The target is an SMI1/KNR4 family protein from Micrococcales, possibly a single domain of it, and the binder is a nanobody. All structures and binding changes described here come from computational prediction, not from experiment.

Target sequence: MTQRPALPELYERMVEAELTEIHPWALLLGDKWEHRATHIEEVFPGWEIVPFARRTDNDDVACWDGHRVVLIDDYDLMRDNGVVRRHVMREYPSMDEWLHTAVQDFIEFGPL

Starting nanobody: EVQLVESGGGLVQAGGSLRLSCVASGITKKPALWAWYRQPPGNERDWVATIVLDLELYADSVKGRFTVSRDNAKNTLYLQMNSLEPEDTATYYCWDNKFSIWGQGTLVTVSS

Modelled complex:
Amino acid sequence: MTQRPALPELYERMVEAELTEIHPWALLLGDKWEHRATHIEEVFPGWEIVPFARRTDNDDVACWDGHRVVLIDDYDLMRDNGVVRRHVMREYPSMDEWLHTAVQDFIEFGPL
Amino acid sequence: EVQLVESGGGLVQAGGSLRLSCVASGITKKPALWAWYRQPPGNERDWVATIVLDLELYADSVKGRFTVSRDNAKNTLYLQMNSLEPEDTATYYCWDNKFSIWGQGTLVTVSS
């Protein structure tokens, strides 16, 4: 495994507070994290990103790259001349911005 | 058994203020994502405000007038409502994401 950046303090606060689901997002914990991190390394070797959450509706994954959150699809791959492309579907300038967006989407999608 | 109990509702003149409380009981950890909703008479339930970790989010109709806050020592969520208007008349509900539960509501009536 390549060396990966440390997750922000916000992630640790979410886990400690047991804020592990904000539908459709779910945090990747334990064996699910290890499985997903291994798959990302197989598909995108040497990309120094840390998966931390997945969308339960389409299985897209949010990853931390040390300074931003990137949303990727590690199963429906894009290729340039047969070479797997590190395609970023969406980015968030910080994990705080990702959380803010996730909560706003939840309000629109959630319990009402 | 986890329960949410709202209180602080009542009759108030337009321009007045109220503070609602929602006490969470039967929990071992503080709720991380709490929200206020309201249901005006004869209408659908509407989102009012959400607190998640350090983030506060508000519906446009209440921005600048309402403040959501919490006291973790008391397991209590607050809604400070200032500059109340007759259209704020509703039953106010507390909602917790972790257990997906609602309180029974507290009625706020704002008279002209």

Residues are numbered sequentially along each chain, not by an antibody scheme. The site on the target spans two helical stretches, one bearing L10, R13, M14, E16 and A17, the other L99, H100, V103, Q104, F106 and I107. Loop residues E18, L19, E21, I22 and L112 complete it. Each design makes substitutions in the running best, initially the starting nanobody, and is compared with it.

Introducing L53F+K98R into the binder lowers its predicted affinity for the target. In CDR2, L53 rests against the target's M14 and L19, and the larger phenylalanine also reaches L10, R13 and A17. In CDR3, K98 lies against the target's E18 and forms a salt bridge with it, whereas arginine only grazes A17 and E18. The lost bridge may outweigh the wider packing, but this design cannot separate the two effects. Neither substitution is kept.

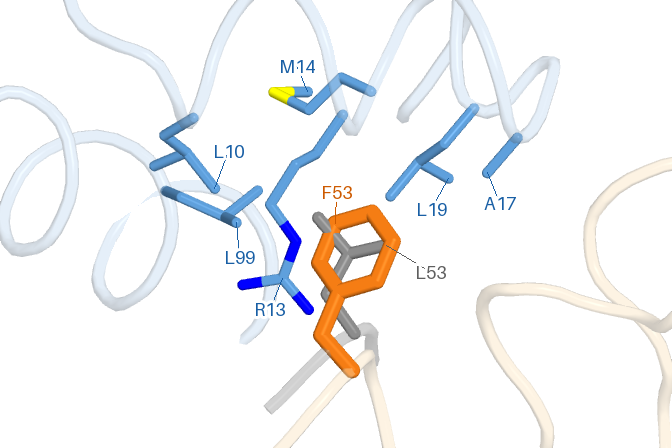
L53F beside target L10, R13, M14, A17 and L19, with the old side chain in gray, the new one in orange and the target's residues in blue. Dashes in these pictures mark polar contacts in a single prediction; some don't hold up in repeat predictions, and the text doesn't count them.

Following T50Q+N97G, the modelled complex is much less stable, and the pair is dropped. T50 in CDR2 lightly brushes the target's V103 and I107, while N97 in CDR3 hydrogen-bonds to the backbone of target E21. The variant cannot be placed reliably, so its contacts are unknown. Glutamine may fit poorly beside those hydrophobic residues, and glycine has no side chain to offer E21.

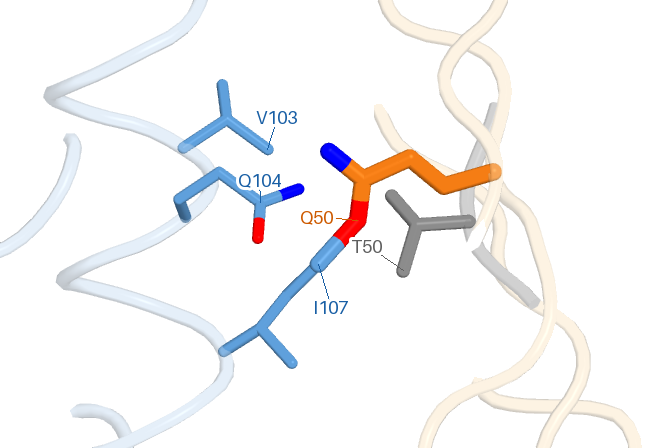
T50Q and the nearby target residues V103, Q104 and I107.

The binder bearing A32D is predicted to perform like the running best. A32 in CDR1 touches the target's A17 and L19, and aspartate retains only L19. Around it, binder L33 trades L19 for F106, V52 picks up L19, and K98 gains a hydrogen bond to the backbone of A17. These adjustments seem to cancel out, and alanine stays.

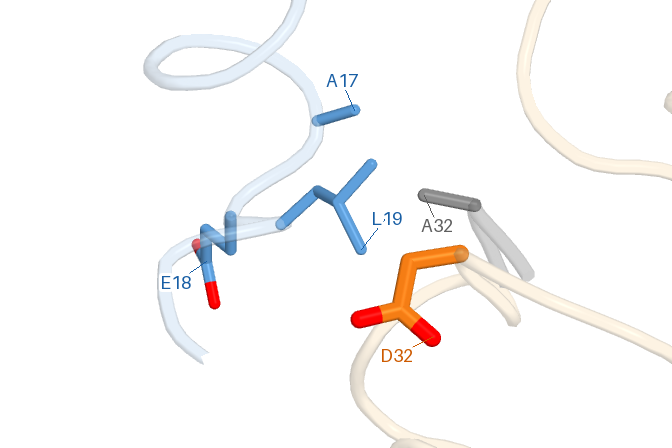
A32D next to target A17, E18 and L19.

In the D54Q variant, the computed interaction with the target is weakened. D54 in CDR2 forms a salt bridge with the target's R13. Glutamine lies against R13 and hydrogen-bonds to both it and target D96, while binder N97 gains contact with F106. Neutral hydrogen bonds apparently do not make up for the lost charge pair, so the substitution is discarded.

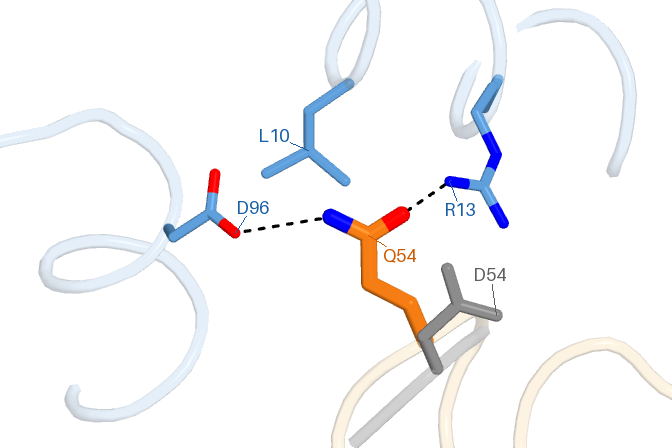
D54Q with target L10, R13 and D96.

Introducing A32L+D54E sharply lowers the predicted affinity, and neither change is retained. No dependable binding arrangement emerges. Leucine adds bulk where A32 meets the target's A17 and L19, while glutamate preserves the charge facing R13 but lengthens its reach. Crowding at position 32 is plausible, though untested on its own.

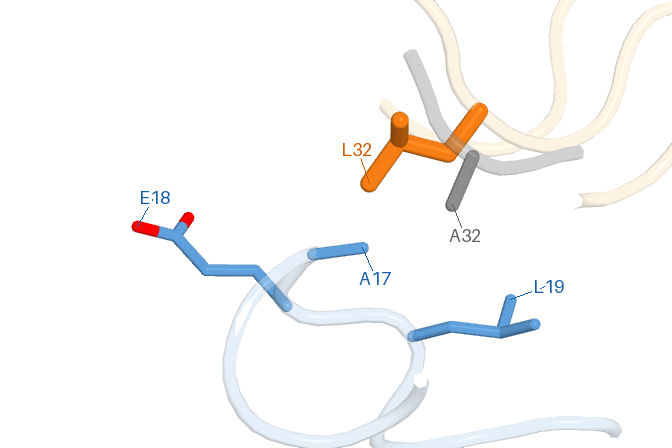
A32L alongside target A17, E18 and L19.

Following L53D, the complex is predicted to be far less stable, and its geometry is uncertain. This single substitution replaces a leucine nestled against the target's M14 and L19 with a short, charged side chain. The likely cost is lost hydrophobic packing together with the burial of a carboxylate, for which the nearby target R13 does not appear to compensate. It is set aside.

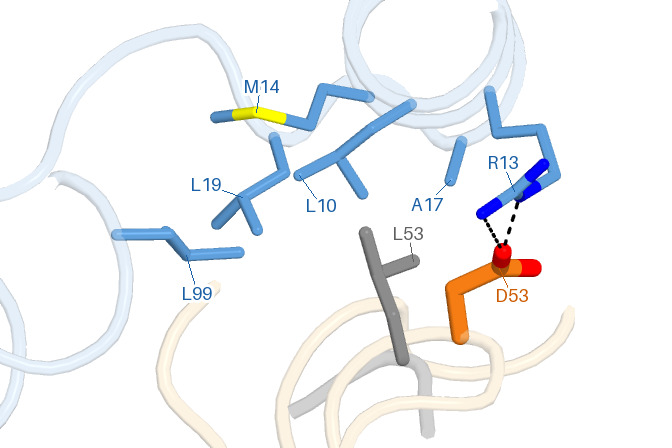
L53D among target L10, R13, M14, A17, L19 and L99.

The binder bearing L53F+D54E+E56T outperforms the running best in the predictions and takes its place. F53 again extends the leucine's contacts with target M14 and L19 to L10, R13 and A17. E54 maintains the salt bridge with R13, and CDR2 position 56 has no lasting target contact as either residue. Fuller packing with the charge pairs intact is a reasonable explanation, but the gain belongs to the three substitutions together. The result also suggests that A32L was the greater burden in the earlier A32L+D54E design.

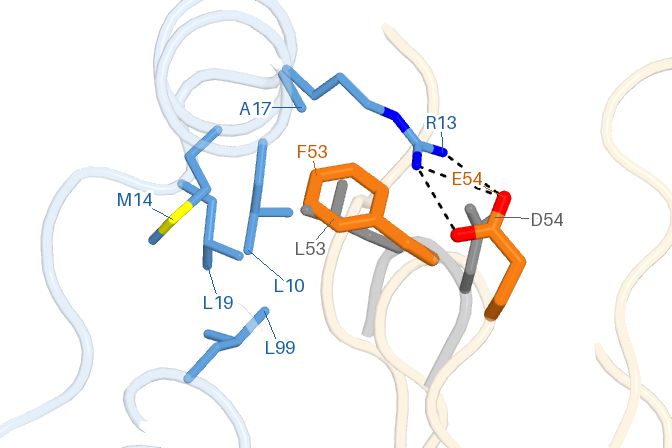
L53F and D54E with target L10, R13, M14, A17 and L19.

In the T50D variant, the modelled interaction is greatly weakened, so threonine is retained. Aspartate, like threonine, only skims the target's V103 and I107. Elsewhere, binder L33 loses L19, and Y37 and W95 lose P111, although F53 gains L99 and W95 gains L112. A charge beside a hydrophobic helix face is probably costly even when direct contact is slight.

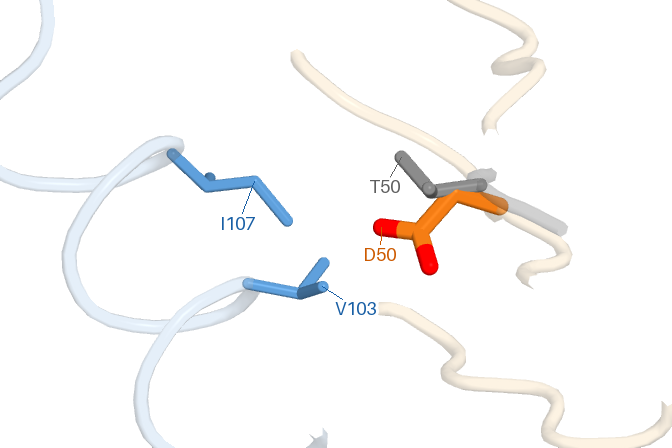
T50D facing target V103 and I107.

Introducing K29R+F53L+K98R lowers the expected affinity by a large margin. In CDR1, R29 preserves the lysine's hydrogen bond to the backbone of target E16 and its salt bridge with E18, and also leans against E18. R98 keeps its own bridge to E18 but loses the accompanying packing. Leucine at 53 retreats to M14 and L19, giving up L10, R13 and A17. That retreat is the most visible loss, though the arginines may share responsibility. The running best is unchanged.

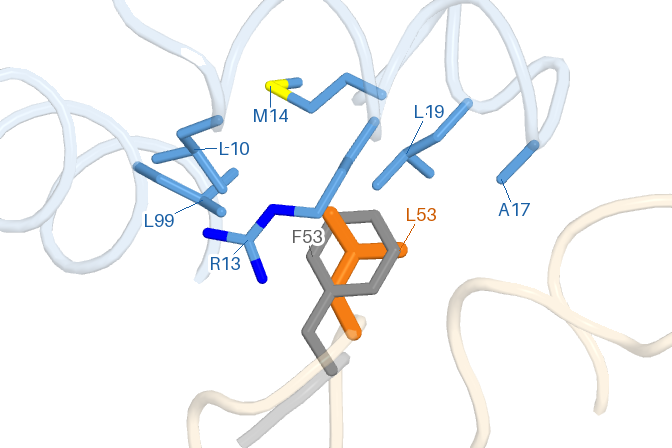
F53L with target L10, R13, M14, A17 and L19.

Following L33V+T50Y+F53E, the computed complex is much less stable, with no trustworthy placement of the binder. Valine shortens the CDR1 side chain that meets target L19, tyrosine adds a large ring near V103 and I107, and glutamate puts a charge where F53 covered a mostly hydrophobic patch. The last echoes L53D, but any of the three could contribute. None is carried forward.

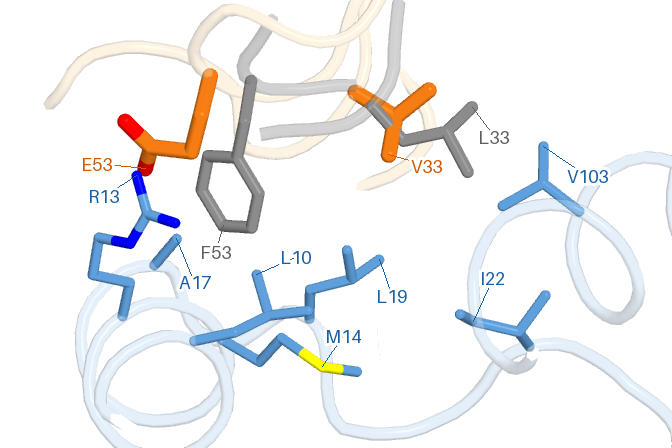
F53E and L33V with target residues including M14, L19, I22 and V103.

The binder bearing W34M+N97H is predicted to outperform the running best, and both substitutions are adopted. Histidine at 97 keeps the asparagine's hydrogen bond to the backbone of target E21 and adds contact with F106. A ring that can both hydrogen-bond and pack seems well suited to this meeting of loop and helix. Neither tryptophan nor methionine at CDR1 position 34 steadily touches the target, but an indirect contribution cannot be excluded.

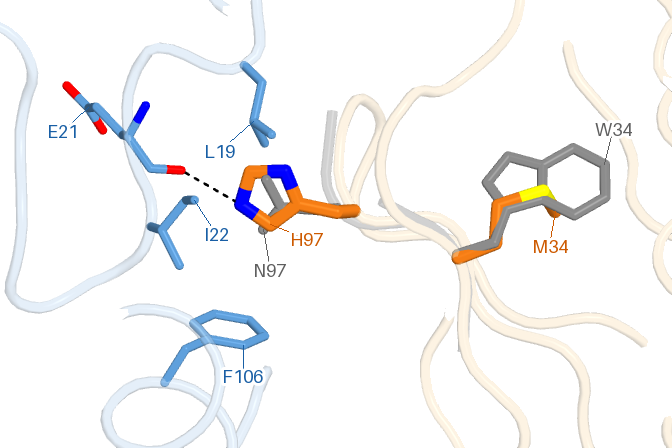
N97H and W34M with target L19, E21, I22 and F106.

In the L33Y variant, the predicted interaction is strengthened, making this the running best. Leucine reaches only the target's L19, whereas tyrosine spans L19, I22, V103 and F106. Binder V52 also gains V103, and W95 gains L112. Because the substitution is made alone, the improvement can be assigned to it. The aromatic ring probably fills hydrophobic space between the target's loop and helix that leucine left open.

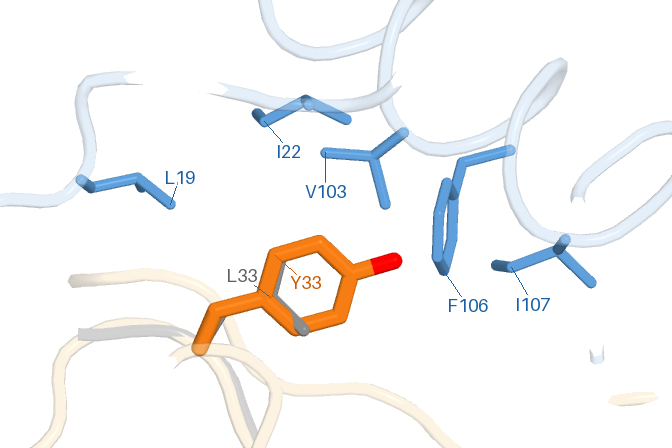
L33Y among target L19, I22, V103, F106 and I107.

Introducing L55W+W95T lowers the modelled affinity, and the pair is not kept. In CDR2, L55 contacts the target's H100 and V103, while tryptophan meets L99 and H100. In CDR3, W95 lies against target F106 and L112, but threonine makes no lasting contact. The binder's F99 picks up F106, P111 and L112, yet Y33 loses L19 and I22, and L57 loses H100. Removing the large ring at 95 may unsettle the surrounding packing, though added bulk at 55 could do so too.

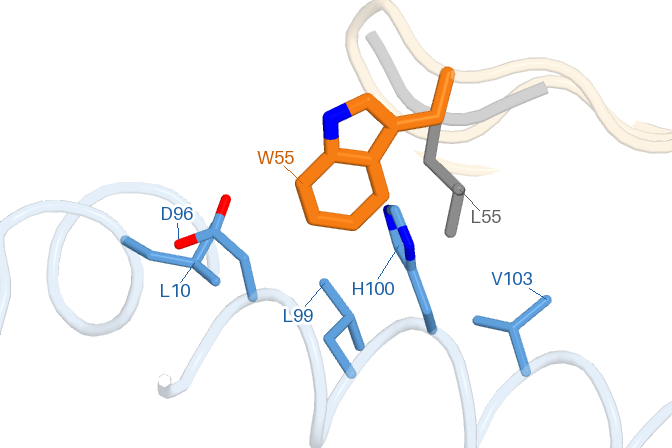
L55W near target L99, H100 and V103.

Following Y33R+L55G, the complex is expected to be far less stable, and how the binder would sit is unclear. Arginine brings a charge to the hydrophobic group of target L19, I22, V103 and F106, while glycine removes the side chain that met H100 and V103. Both plausibly cost packing, in unknown shares, and both are discarded.

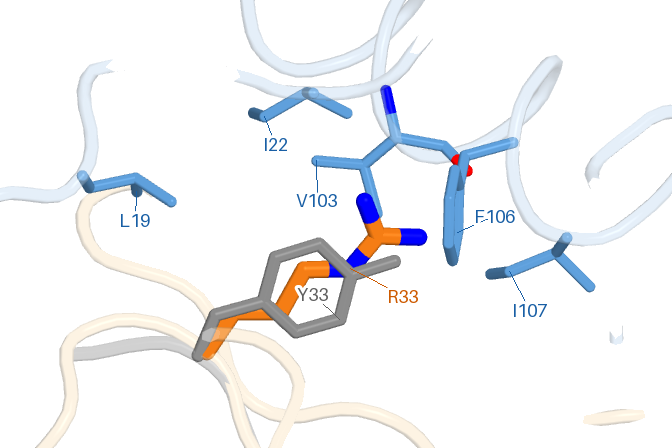
Y33R, laid onto the earlier design's pose, with target L19, I22, V103, F106 and I107.

The binder bearing K98R performs like the running best in the predictions. Arginine reproduces both the lysine's packing against target E18 and its salt bridge, so either positive residue seems able to serve here. This cautions against blaming K98R alone for the earlier losses, although it made poorer contacts in those designs. Lysine stays.

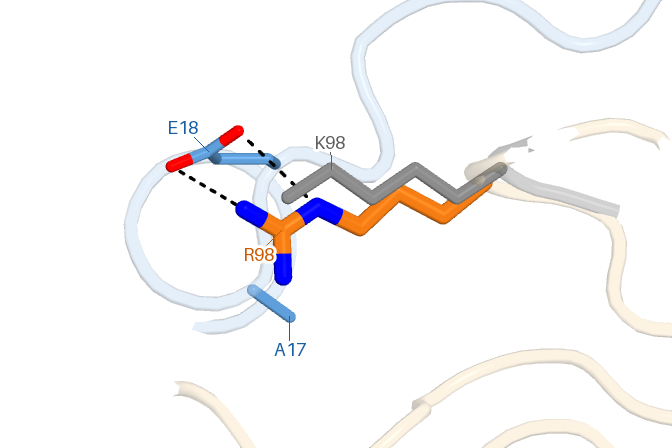
K98R beside target A17 and E18.

In the K29R+F53W+W95I variant, the computed interaction is greatly weakened, and the binder shifts on the target. R29 keeps the salt bridge with target E18 but loses the packing there and the hydrogen bond to the E16 backbone. W53 retains R13 and M14 but loses L10 and A17, and I95 holds L112 without F106. Binder Y33 also loses I22, L57 loses Q104, and the bridge from E54 to R13 breaks. Tryptophan may be too large for position 53, but the shift cannot be traced to one substitution. None is retained.

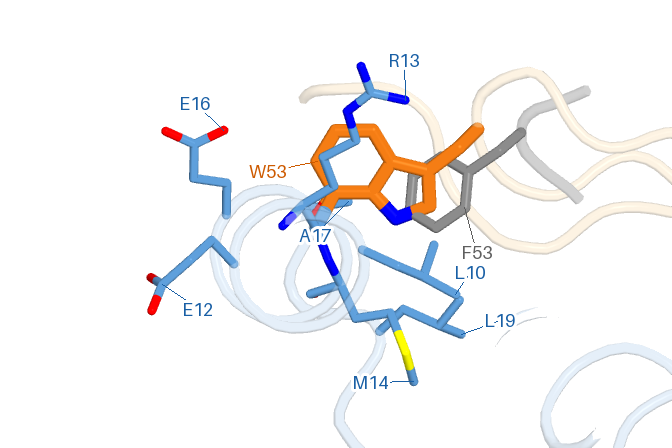
F53W with target residues including L10, R13, M14 and A17.

Introducing L57F leaves the predicted affinity about the same. L57 in CDR2 touches the target's H100 and Q104, and phenylalanine adds V103 and I107, while binder F53 and L55 both gain target L99. The contacts do not explain why this wider packing brings no benefit. Leucine remains in place.

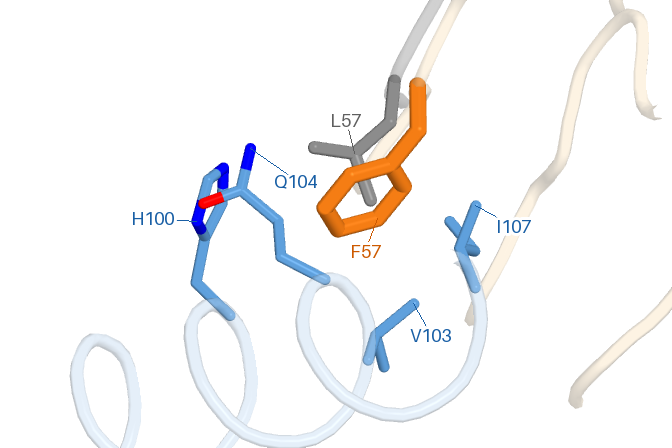
L57F along target H100, V103, Q104 and I107.

Following F53M+L55R+L57R, the modelled complex is much less stable and has no well-determined arrangement. Methionine replaces the ring that covered target L10, R13, M14 and A17, and two arginines replace the leucines lying along H100, V103 and Q104. Making so much of CDR2's packing surface charged or flexible is probably costly, though the individual effects are unresolved. The design is not adopted.

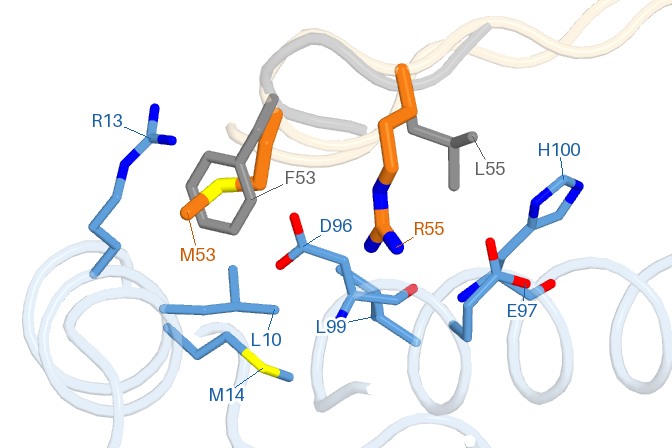
F53M and L55R, laid onto the earlier design's pose, with target residues including R13, M14, L99 and H100.

The best design overall carries L33Y+W34M+L53F+D54E+E56T+N97H. It is predicted to bind far better than the starting nanobody, and its interface is modelled with confidence.

Final nanobody: EVQLVESGGGLVQAGGSLRLSCVASGITKKPAYMAWYRQPPGNERDWVATIVFELTLYADSVKGRFTVSRDNAKNTLYLQMNSLEPEDTATYYCWDHKFSIWGQGTLVTVSS

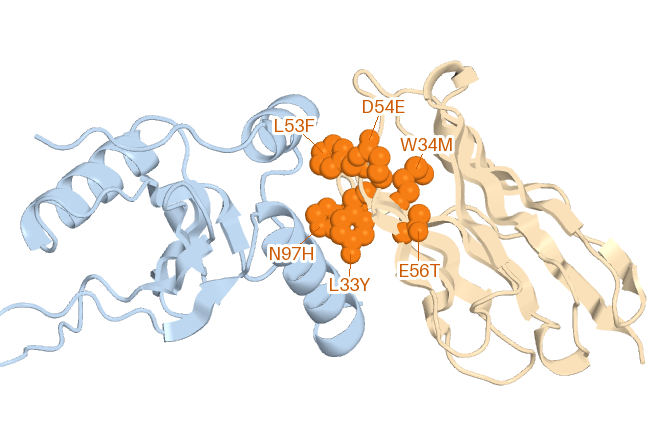
The whole final complex, with the target in pale blue, the binder in pale orange and the side chains that differ from the start as orange spheres.

For this target, the predictions favor a hydrophobic, largely aromatic center with charge pairs at its edges. Tyrosine at binder position 33, spanning target L19, I22, V103 and F106, has the clearest individual support. Phenylalanine at 53 covers L10, R13, M14 and A17, and histidine at 97 touches L19 and F106 while hydrogen-bonding to the E21 backbone, although each was favored only in combination with other substitutions. Binder V52, L55 and L57 line the target helix from H100 to Q104, with phenylalanine tolerated at 57. W95 meets F106 and L112, and the framework's W47 covers I107 while Y37 and W102 contact L112.

At the edges, the predictions favor an acidic residue at binder position 54 for target R13 and positive residues at 29 and 98 for target E18. Lysine serves at both, and arginine is tolerated at 98. They argue most directly against aspartate at 50 or 53 and against neutralizing 54. With less certainty, since these changes came in groups, they disfavor arginine at 33, 55 or 57, extra bulk at 32 or 50, tryptophan at 53, and smaller side chains at 95. Added contacts alone do not ensure a predicted gain, and the favored designs extend the packing while preserving the salt bridges to R13 and E18.